# A helical minibinder against a plastid fibrillin domain

Target sequence: MKYVLLLTAAGFQAAAGFQLAPTRLRAVHVLRAADYAEAIEQDRVVLRRAAETKNEESDAVVDALLGLEQSCKERSRAEGASAGAAIADKLTGAWRLVFTTGTISRQKRTGARVNYFPVKAVQTFDLAASKITNGIFFGDWAAVRFFGPMEFNEESRKLTFDFTRIEVFGGALGFDLGKGGAAEIGAATGLGSENNVKLAEQGKKPFFNWIDCDDVIATARGGGGGLALWTRTEQP

Starting binder: NEEEEDLEEAKRIIDLLVEIVLFIKKKSKEYSEEERRRIKEVLREAAKEMLSAIVSTFGIDLEAEIRRYVRRVLEIISE

The predicted pose of the binder on its target:
Amino acid sequence: MKYVLLLTAAGFQAAAGFQLAPTRLRAVHVLRAADYAEAIEQDRVVLRRAAETKNEESDAVVDALLGLEQSCKERSRAEGASAGAAIADKLTGAWRLVFTTGTISRQKRTGARVNYFPVKAVQTFDLAASKITNGIFFGDWAAVRFFGPMEFNEESRKLTFDFTRIEVFGGALGFDLGKGGAAEIGAATGLGSENNVKLAEQGKKPFFNWIDCDDVIATARGGGGGLALWTRTEQP
Amino acid sequence: NEEEEDLEEAKRIIDLLVEIVLFIKKKSKEYSEEERRRIKEVLREAAKEMLSAIVSTFGIDLEAEIRRYVRRVLEIISE
Repeated sequence: MKYVLLLTAAGFQAAAGFQLAPTRLRAVHVLRAADYAEAIEQDRVVLRRAAETKNEESDAVVDALLGLEQSCKERSRAEGASAGAAIADKLTGAWRLVFTTGTISRQKRTGARVNYFPVKAVQTFDLAASKITNGIFFGDWAAVRFFGPMEFNEESRKLTFDFTRIEVFGGALGFDLGKGGAAEIGAATGLGSENNVKLAEQGKKPFFNWIDCDDVIATARGGGGGLALWTRTEQP
Repeated sequence: NEEEEDLEEAKRIIDLLVEIVLFIKKKSKEYSEEERRRIKEVLREAAKEMLSAIVSTFGIDLEAEIRRYVRRVLEIISE
């Protein structure tokens, strides 16, 4: 029975008890903010090390990605759009894919995660121009690149995109892509989520739900449910 | 061993290019015979660039195996 506390808060010590409680609540709130900030930094340390060395155990990388996703959701609830603005401030640039779980459907089909990504894949984001590229490389030579518009929503931390052109063989051949063309290529090759084919059939764009981005690493969950880790790199 | 891993990485990327070429070739059935011939000529020159990039990335010891894979791409295009 807890109605006594409600009655006493309204009728007794309203000035003294309530004033002391707000002060304590502010202190507790500050401690909660420090809790997710510390958790975020702990997970970032693991993920930066994984990106640099590729020696972290795959399960530890996944655990750090899941922990970071949870802590960054808590940060967004507490800090609002400023969390997304912080990501937007750092997202422009070139990013090498280091690690991915793969989509949920691919994991079910194969019985396994992808884990450390076996080829040089570089994504570029240019938020000022609203452009994205996605490429696979031999060194600096672009075997294949996709090009298209993108948008990043700071409030939702959602990046949507639409590939409208592909270039192959270092750019020797280029083709404009029709609706759904990039999604079909991505699904067939494993470069993109199979969910993107369904989205294209519905007239919807593929997306990332961004988790975190600092000077060294970027992390997101794709529309197909897979987690990804990138490291910042030079534009090829 | 590291050489085997490098070869497997190169093969994965070449296989990816083959799948993309097959997708594009299906779309290119609307092209004239002359346009298809020009595309084959462009790709033959681009394949030399690709081989050079692979050798620069993974070393000369893999060249013979990679050249065999590149020839396979050219054969698929010519069909």

The target is a plastid lipid-associated protein/fibrillin domain protein from Ochrophyta, and the binder has 79 residues. Initially, the binder's first two helices cover a largely hydrophobic site, including the target's strand residues Phe138, Trp141, Val144, Ile166, Leu173 and Phe175 and loop residues Val119, Phe169 and Leu191. All structures and binding outcomes here are computed, and none has been measured.

Each candidate is built on and compared with the baseline, the best design up to that point.

## The two helices over the strands

Introducing L16F/E49R/M50F is predicted to lower binding sharply. In the starting binder, Leu16 rests on the target's Leu191, Glu49 on Trp141, and Met50 on Phe138, Trp141 and Phe169. The model cannot place the mutant reliably, so there are no new contacts to explain the loss.

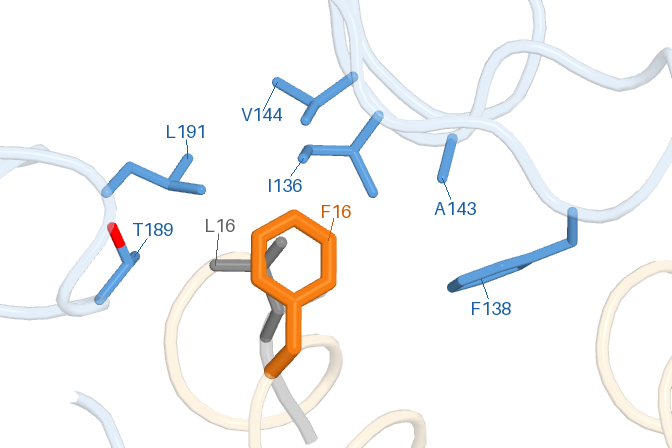
L16F near the target's Val144, Thr189 and Leu191, with the old side chain gray, the new one orange and target residues blue. The close-ups each come from a single predicted structure, whose polar contacts are dashed; the text follows the consensus of the predictions, so the two can differ.

Next comes I14V/I20E, whose computed binding is far weaker than the baseline's, again without a dependable pose. The binder's Ile14 only grazes the target's Phe138, whereas Ile20 sits against Ile166. Burying a carboxylate in such oily surroundings is the likelier problem, though neither mutation is tested alone.

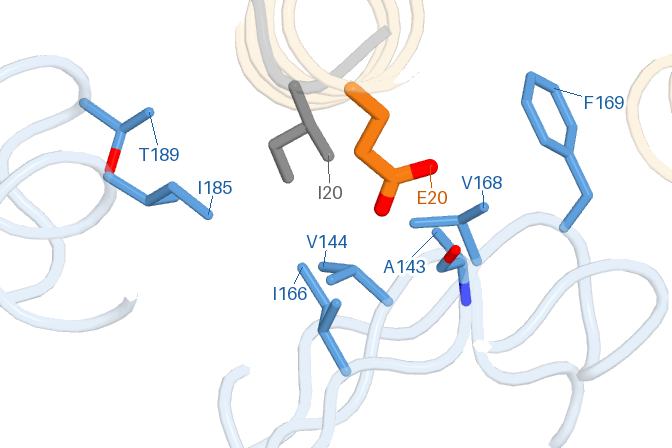
I20E laid onto the earlier pose, near the target's Val144, Ile166 and Val168.

For Y31V/M50I, the model expects binding to fall steeply and finds no convincing placement. The binder's loop residue Tyr31 merely brushes the target's Phe175, while Met50 lies among aromatic rings. A stiff, beta-branched isoleucine may fit those rings less well than flexible methionine.

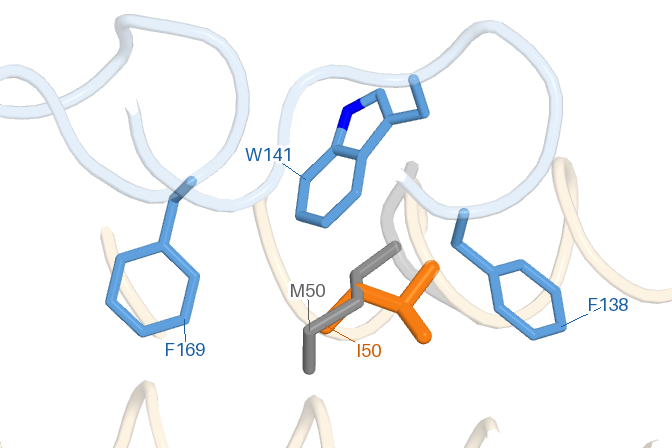
M50I with the target's Phe138, Trp141 and Phe169.

With Y31V/L43M/F58M, the predicted hold on the target is essentially unchanged, so the baseline stays. The binder's Met43 keeps leucine's contacts with the target's Phe169 and Leu173, and Met58 keeps phenylalanine's with Phe138. Val31 loses the faint touch on Phe175. Its tolerance here points to M50I as the likelier cause of the previous loss.

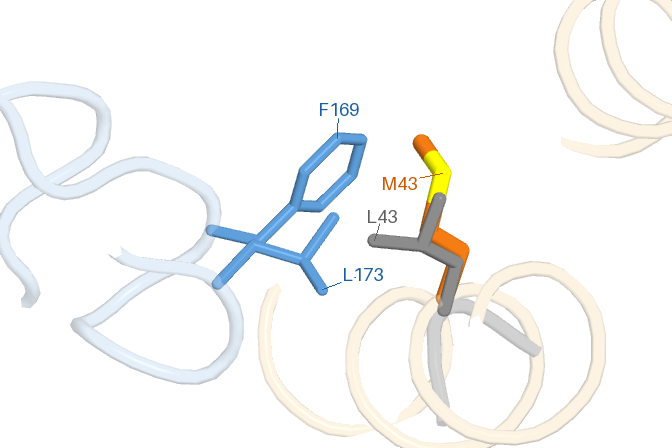
L43M with the target's Phe169 and Leu173.

## Around the target's Trp141 and Pro118

With A46G/E49R, modelled binding improves greatly, and this becomes the baseline. The binder's Gly46 still skims the target's Trp141 and Phe169 but no longer Ala172, and Arg49 lies against Trp141 as glutamate did.

The whole pose shifts. The binder's Ile20 gains the target's Val168 and Phe23 gains Leu177, while Ile13 loses its packing with Ile136 and Phe138, and Leu17 leaves Ala143. The binder's Arg12 also ends up near the target's like-charged Arg106. Removing a methyl may let the helix reseat, and arginine suits a tryptophan ring, but the contributions cannot be separated. E49R was also in the first candidate, so it guarantees no gain.

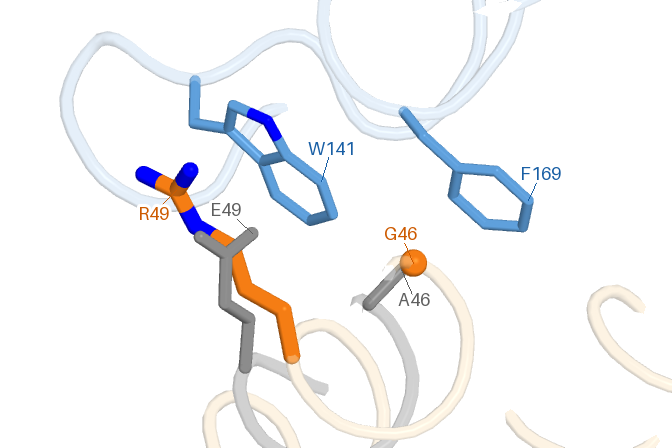
A46G/E49R by the target's Trp141 and Phe169, with the old binder laid onto the new pose.

E8Q/E9Y/A53L leaves predicted affinity about where it is and is not kept. Binder position 8 makes no lasting contact either way, and Tyr9 meets the target's Pro118 just as glutamate did. Leu53 adds Trp141 to alanine's contact with Phe138, without evident benefit.

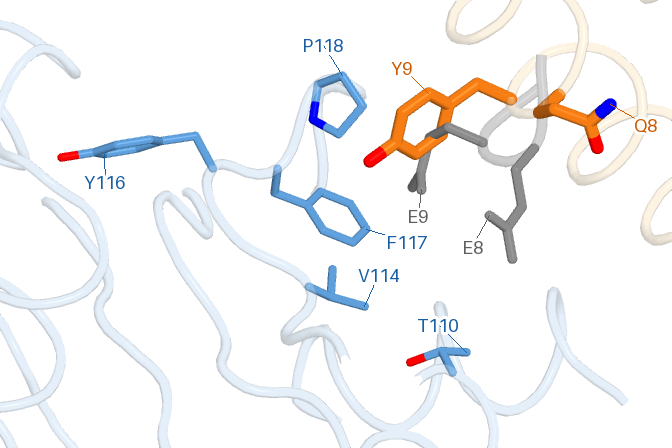
E9Y and E8Q near the target's Val114, Tyr116, Phe117 and Pro118.

Introducing E8Q/L16F is expected to lower binding, and the baseline stands. Gln8 again stays off the target. The binder's Leu16 only grazed the target's Ile136 and Val144, whereas Phe16 presses against both, plus Leu5, Phe146 and Leu191. Met50 gains Phe169, but Ile20 loses Val144 and Val168. The ring may wedge its neighbor away from the strands, so extra contacts need not mean a better fit.

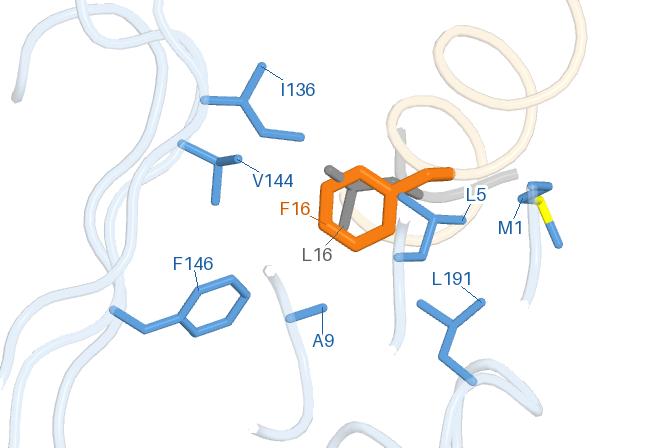
L16F among the target's Leu5, Ile136, Val144, Phe146 and Leu191.

The E9Y/E19G/M50F candidate has stronger computed binding and becomes the baseline. The binder's Tyr9 now reaches beyond Pro118 to the target's Val114 and Phe117, and hydrogen-bonds to the Tyr116 backbone. Gly19 lightly meets Ile185, Ala188 and Thr189, where glutamate had no stable contact. Phe50 adds Phe169 to methionine's partners Phe138, Trp141 and Ala143.

Aromatic packing and a closer approach at glycine are plausible explanations. However, E9Y appeared earlier in a tie and M50F in a large loss, so any benefit seems to depend on the accompanying residues.

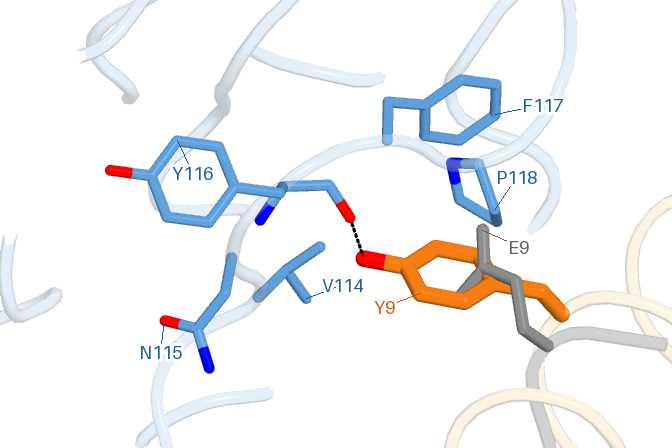
E9Y along the target's loop from Val114 to Pro118.

## The ends of the interface

For K11E/R12N/F23D, the model expects binding to drop a long way. The binder's Glu11 loses a faint contact with the target's Lys2, and Asn12 only brushes Arg106, removing the like-charge pairing. Asp23 keeps Ile185 but gives up Phe175 and Leu177. Tyr9 also loses Phe117 while gaining a hydrogen bond to the Val114 backbone. Replacing a ring with a charge in a hydrophobic patch probably costs the most.

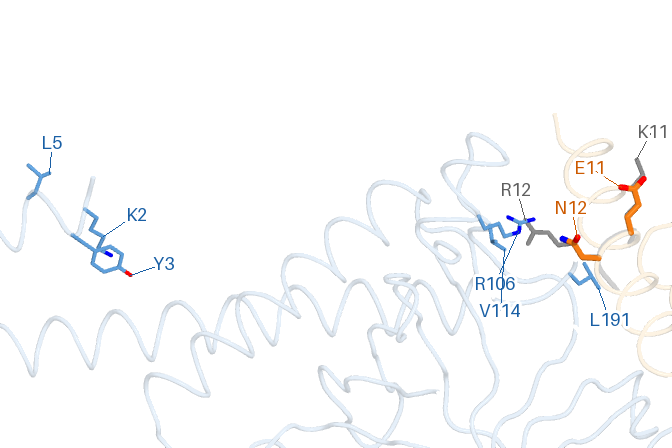
R12N and K11E near the target's Lys2, Tyr3 and Arg106.

With F58D/E65K, the predicted grip loosens. In this baseline, the binder's Phe58 leans on the target's Pro118 and Val119, and aspartate holds neither. Position 65, on the third helix, is away from the target before and after, so lost nonpolar contact at 58 is the likely cause. That fits the earlier tolerance of methionine there.

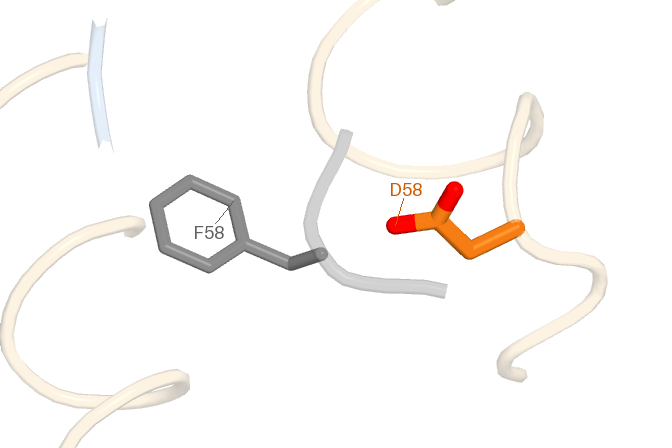
F58D with the old binder laid onto the new pose and no target residue close enough to draw.

For E5M/F23Y/L43A, modelled binding holds steady, and the baseline stays. The binder's Met5 skims the target's Arg113 as well as Asn115, which glutamate already brushed. Tyr23 keeps Leu177 and Ile185, trading Phe175 for a hydrogen bond to the Asp176 backbone. Ala43 only grazes Phe169 and Leu173, but Ile24 picks up Phe169, perhaps compensating, and Asp15 gains Thr189. Unlike aspartate, tyrosine preserves the ring at 23.

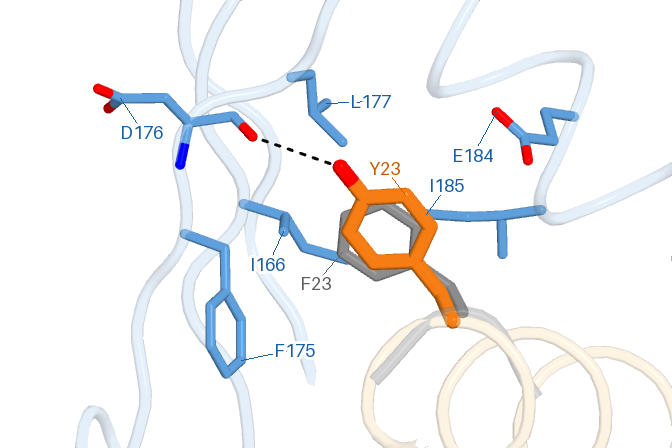
F23Y near the target's Phe175, Asp176, Leu177 and Ile185.

## From the target's Leu191 to Phe175

L16M/I24V/L43A leaves expected affinity much as it is and is not adopted. The binder's Met16 exchanges the target's Leu7 for Ile136 and Leu191, Val24 keeps Phe175 but loses Leu173, and Ala43 again makes only light contact. Elsewhere, Ile20 gains Phe169 and Lys27 hydrogen-bonds to the Asp176 backbone, while Tyr9 loses Phe117 and Phe58 loses Pro118. These trades appear to cancel.

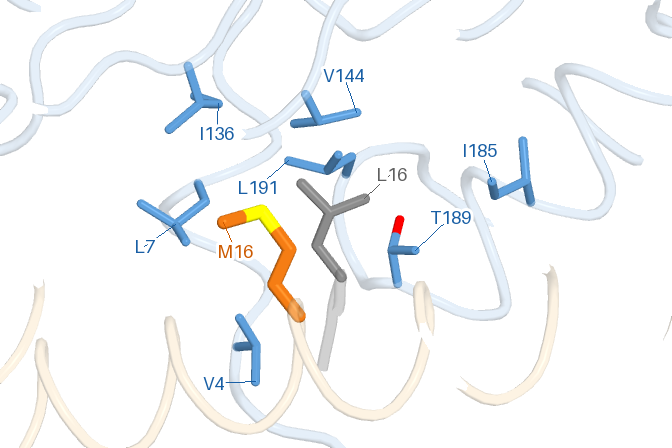
L16M near the target's Leu7, Ile136 and Leu191.

Introducing I24M/K27I/V42D is predicted to lower binding drastically, leaving no trustworthy pose. In the baseline, the binder's Ile24 covers the target's Leu173 and Phe175, Lys27 lies along Phe175, and Val42 meets Ala172 and Leu173. Aspartate at 42 is the natural suspect, being charged and a poor helix former, but all three mutations disturb the same patch.

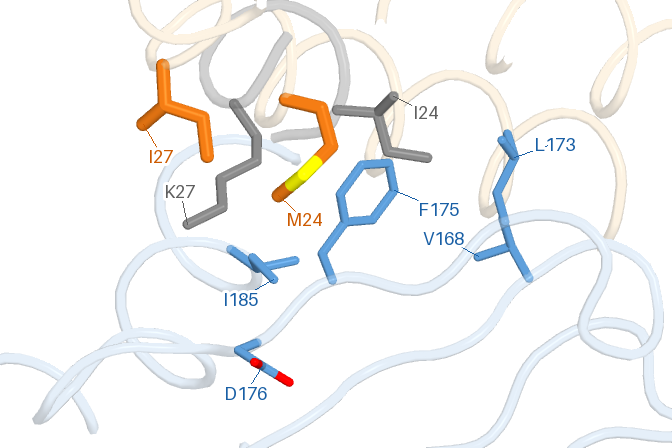
I24M and K27I near the target's Leu173, Phe175 and Asp176.

## The target's Phe138 and Trp141 face

The I13V/F50Y/E65W candidate is on par with the baseline in computed binding and is not kept. The binder's Val13 retains light contact with the target's Val119 and Phe138 but drops Ile136. Tyr50 keeps Phe138, Trp141 and Ala143 while losing Phe169, suggesting that either ring can serve. Trp65, like glutamate, stays off the target.

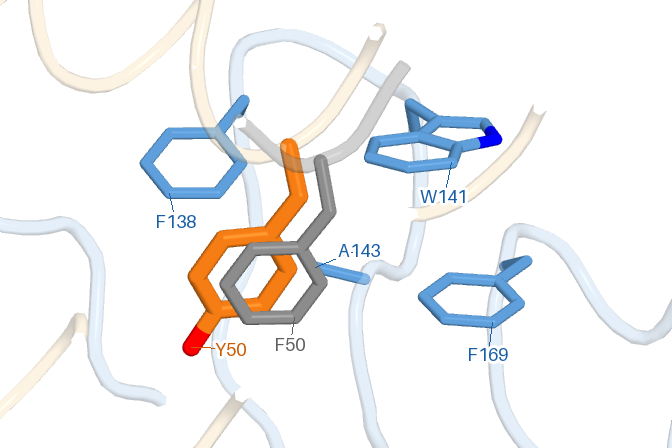
F50Y with the target's Phe138, Trp141, Ala143 and Phe169.

For E41R/A53L, the model expects binding to hold, and the baseline stays. Neither residue at binder position 41 engages the target. Leu53 again adds the target's Trp141 to Phe138, while Leu16 gains Leu5 and Ile39 gains Phe175. The contacts do not explain why this brings no improvement.

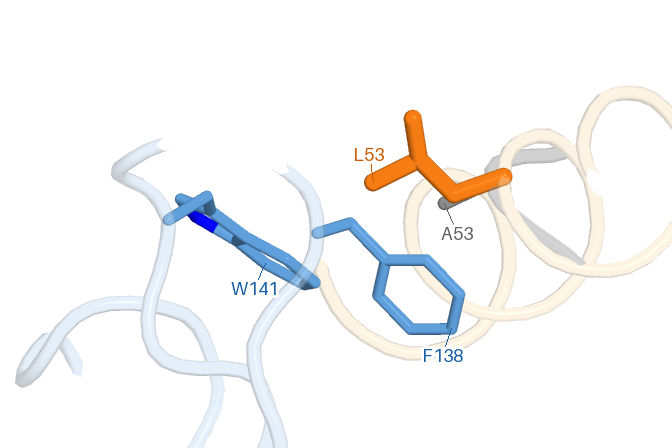
A53L with the target's Phe138 and Trp141.

## What this target wants

The best design overall carries E9Y/E19G/A46G/E49R/M50F. Its predicted binding is far better than the starting binder's, and the model is confident in its interface.

Final binder: NEEEEDLEYAKRIIDLLVGIVLFIKKKSKEYSEEERRRIKEVLREGAKRFLSAIVSTFGIDLEAEIRRYVRRVLEIISE

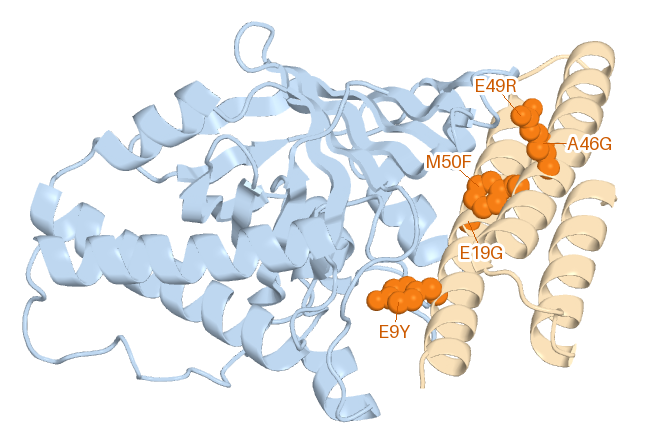
The final complex, with the target pale blue, the binder pale orange and side chains that differ from the start as orange spheres.

The predictions favor a hydrophobic binder face anchored by rings. These are Tyr9 on the target's loop from Val114 to Pro118, Phe or Tyr at 23 by Leu177 and Ile185, and Phe or Tyr at 50 by Phe138 and Trp141. Position 58 suits a large nonpolar residue, and aliphatic side chains at 20, 24 and 42 cover the target's Val144, Val168, Ala172, Leu173 and Phe175. Gly46 with Arg49 is favored as a pair, and Gly19 alongside Tyr9 and Phe50.

Binder position 43 tolerates Leu, Met or Ala, and 53 takes Ala or Leu. Positions 8, 41 and 65 make no steady target contact. The predictions argue against acidic residues at 20, 23, 42 and 58, against Ile at 50, and against Phe at 16, where Leu or Met fits. Every candidate carried several mutations, so these single-position preferences remain inferences.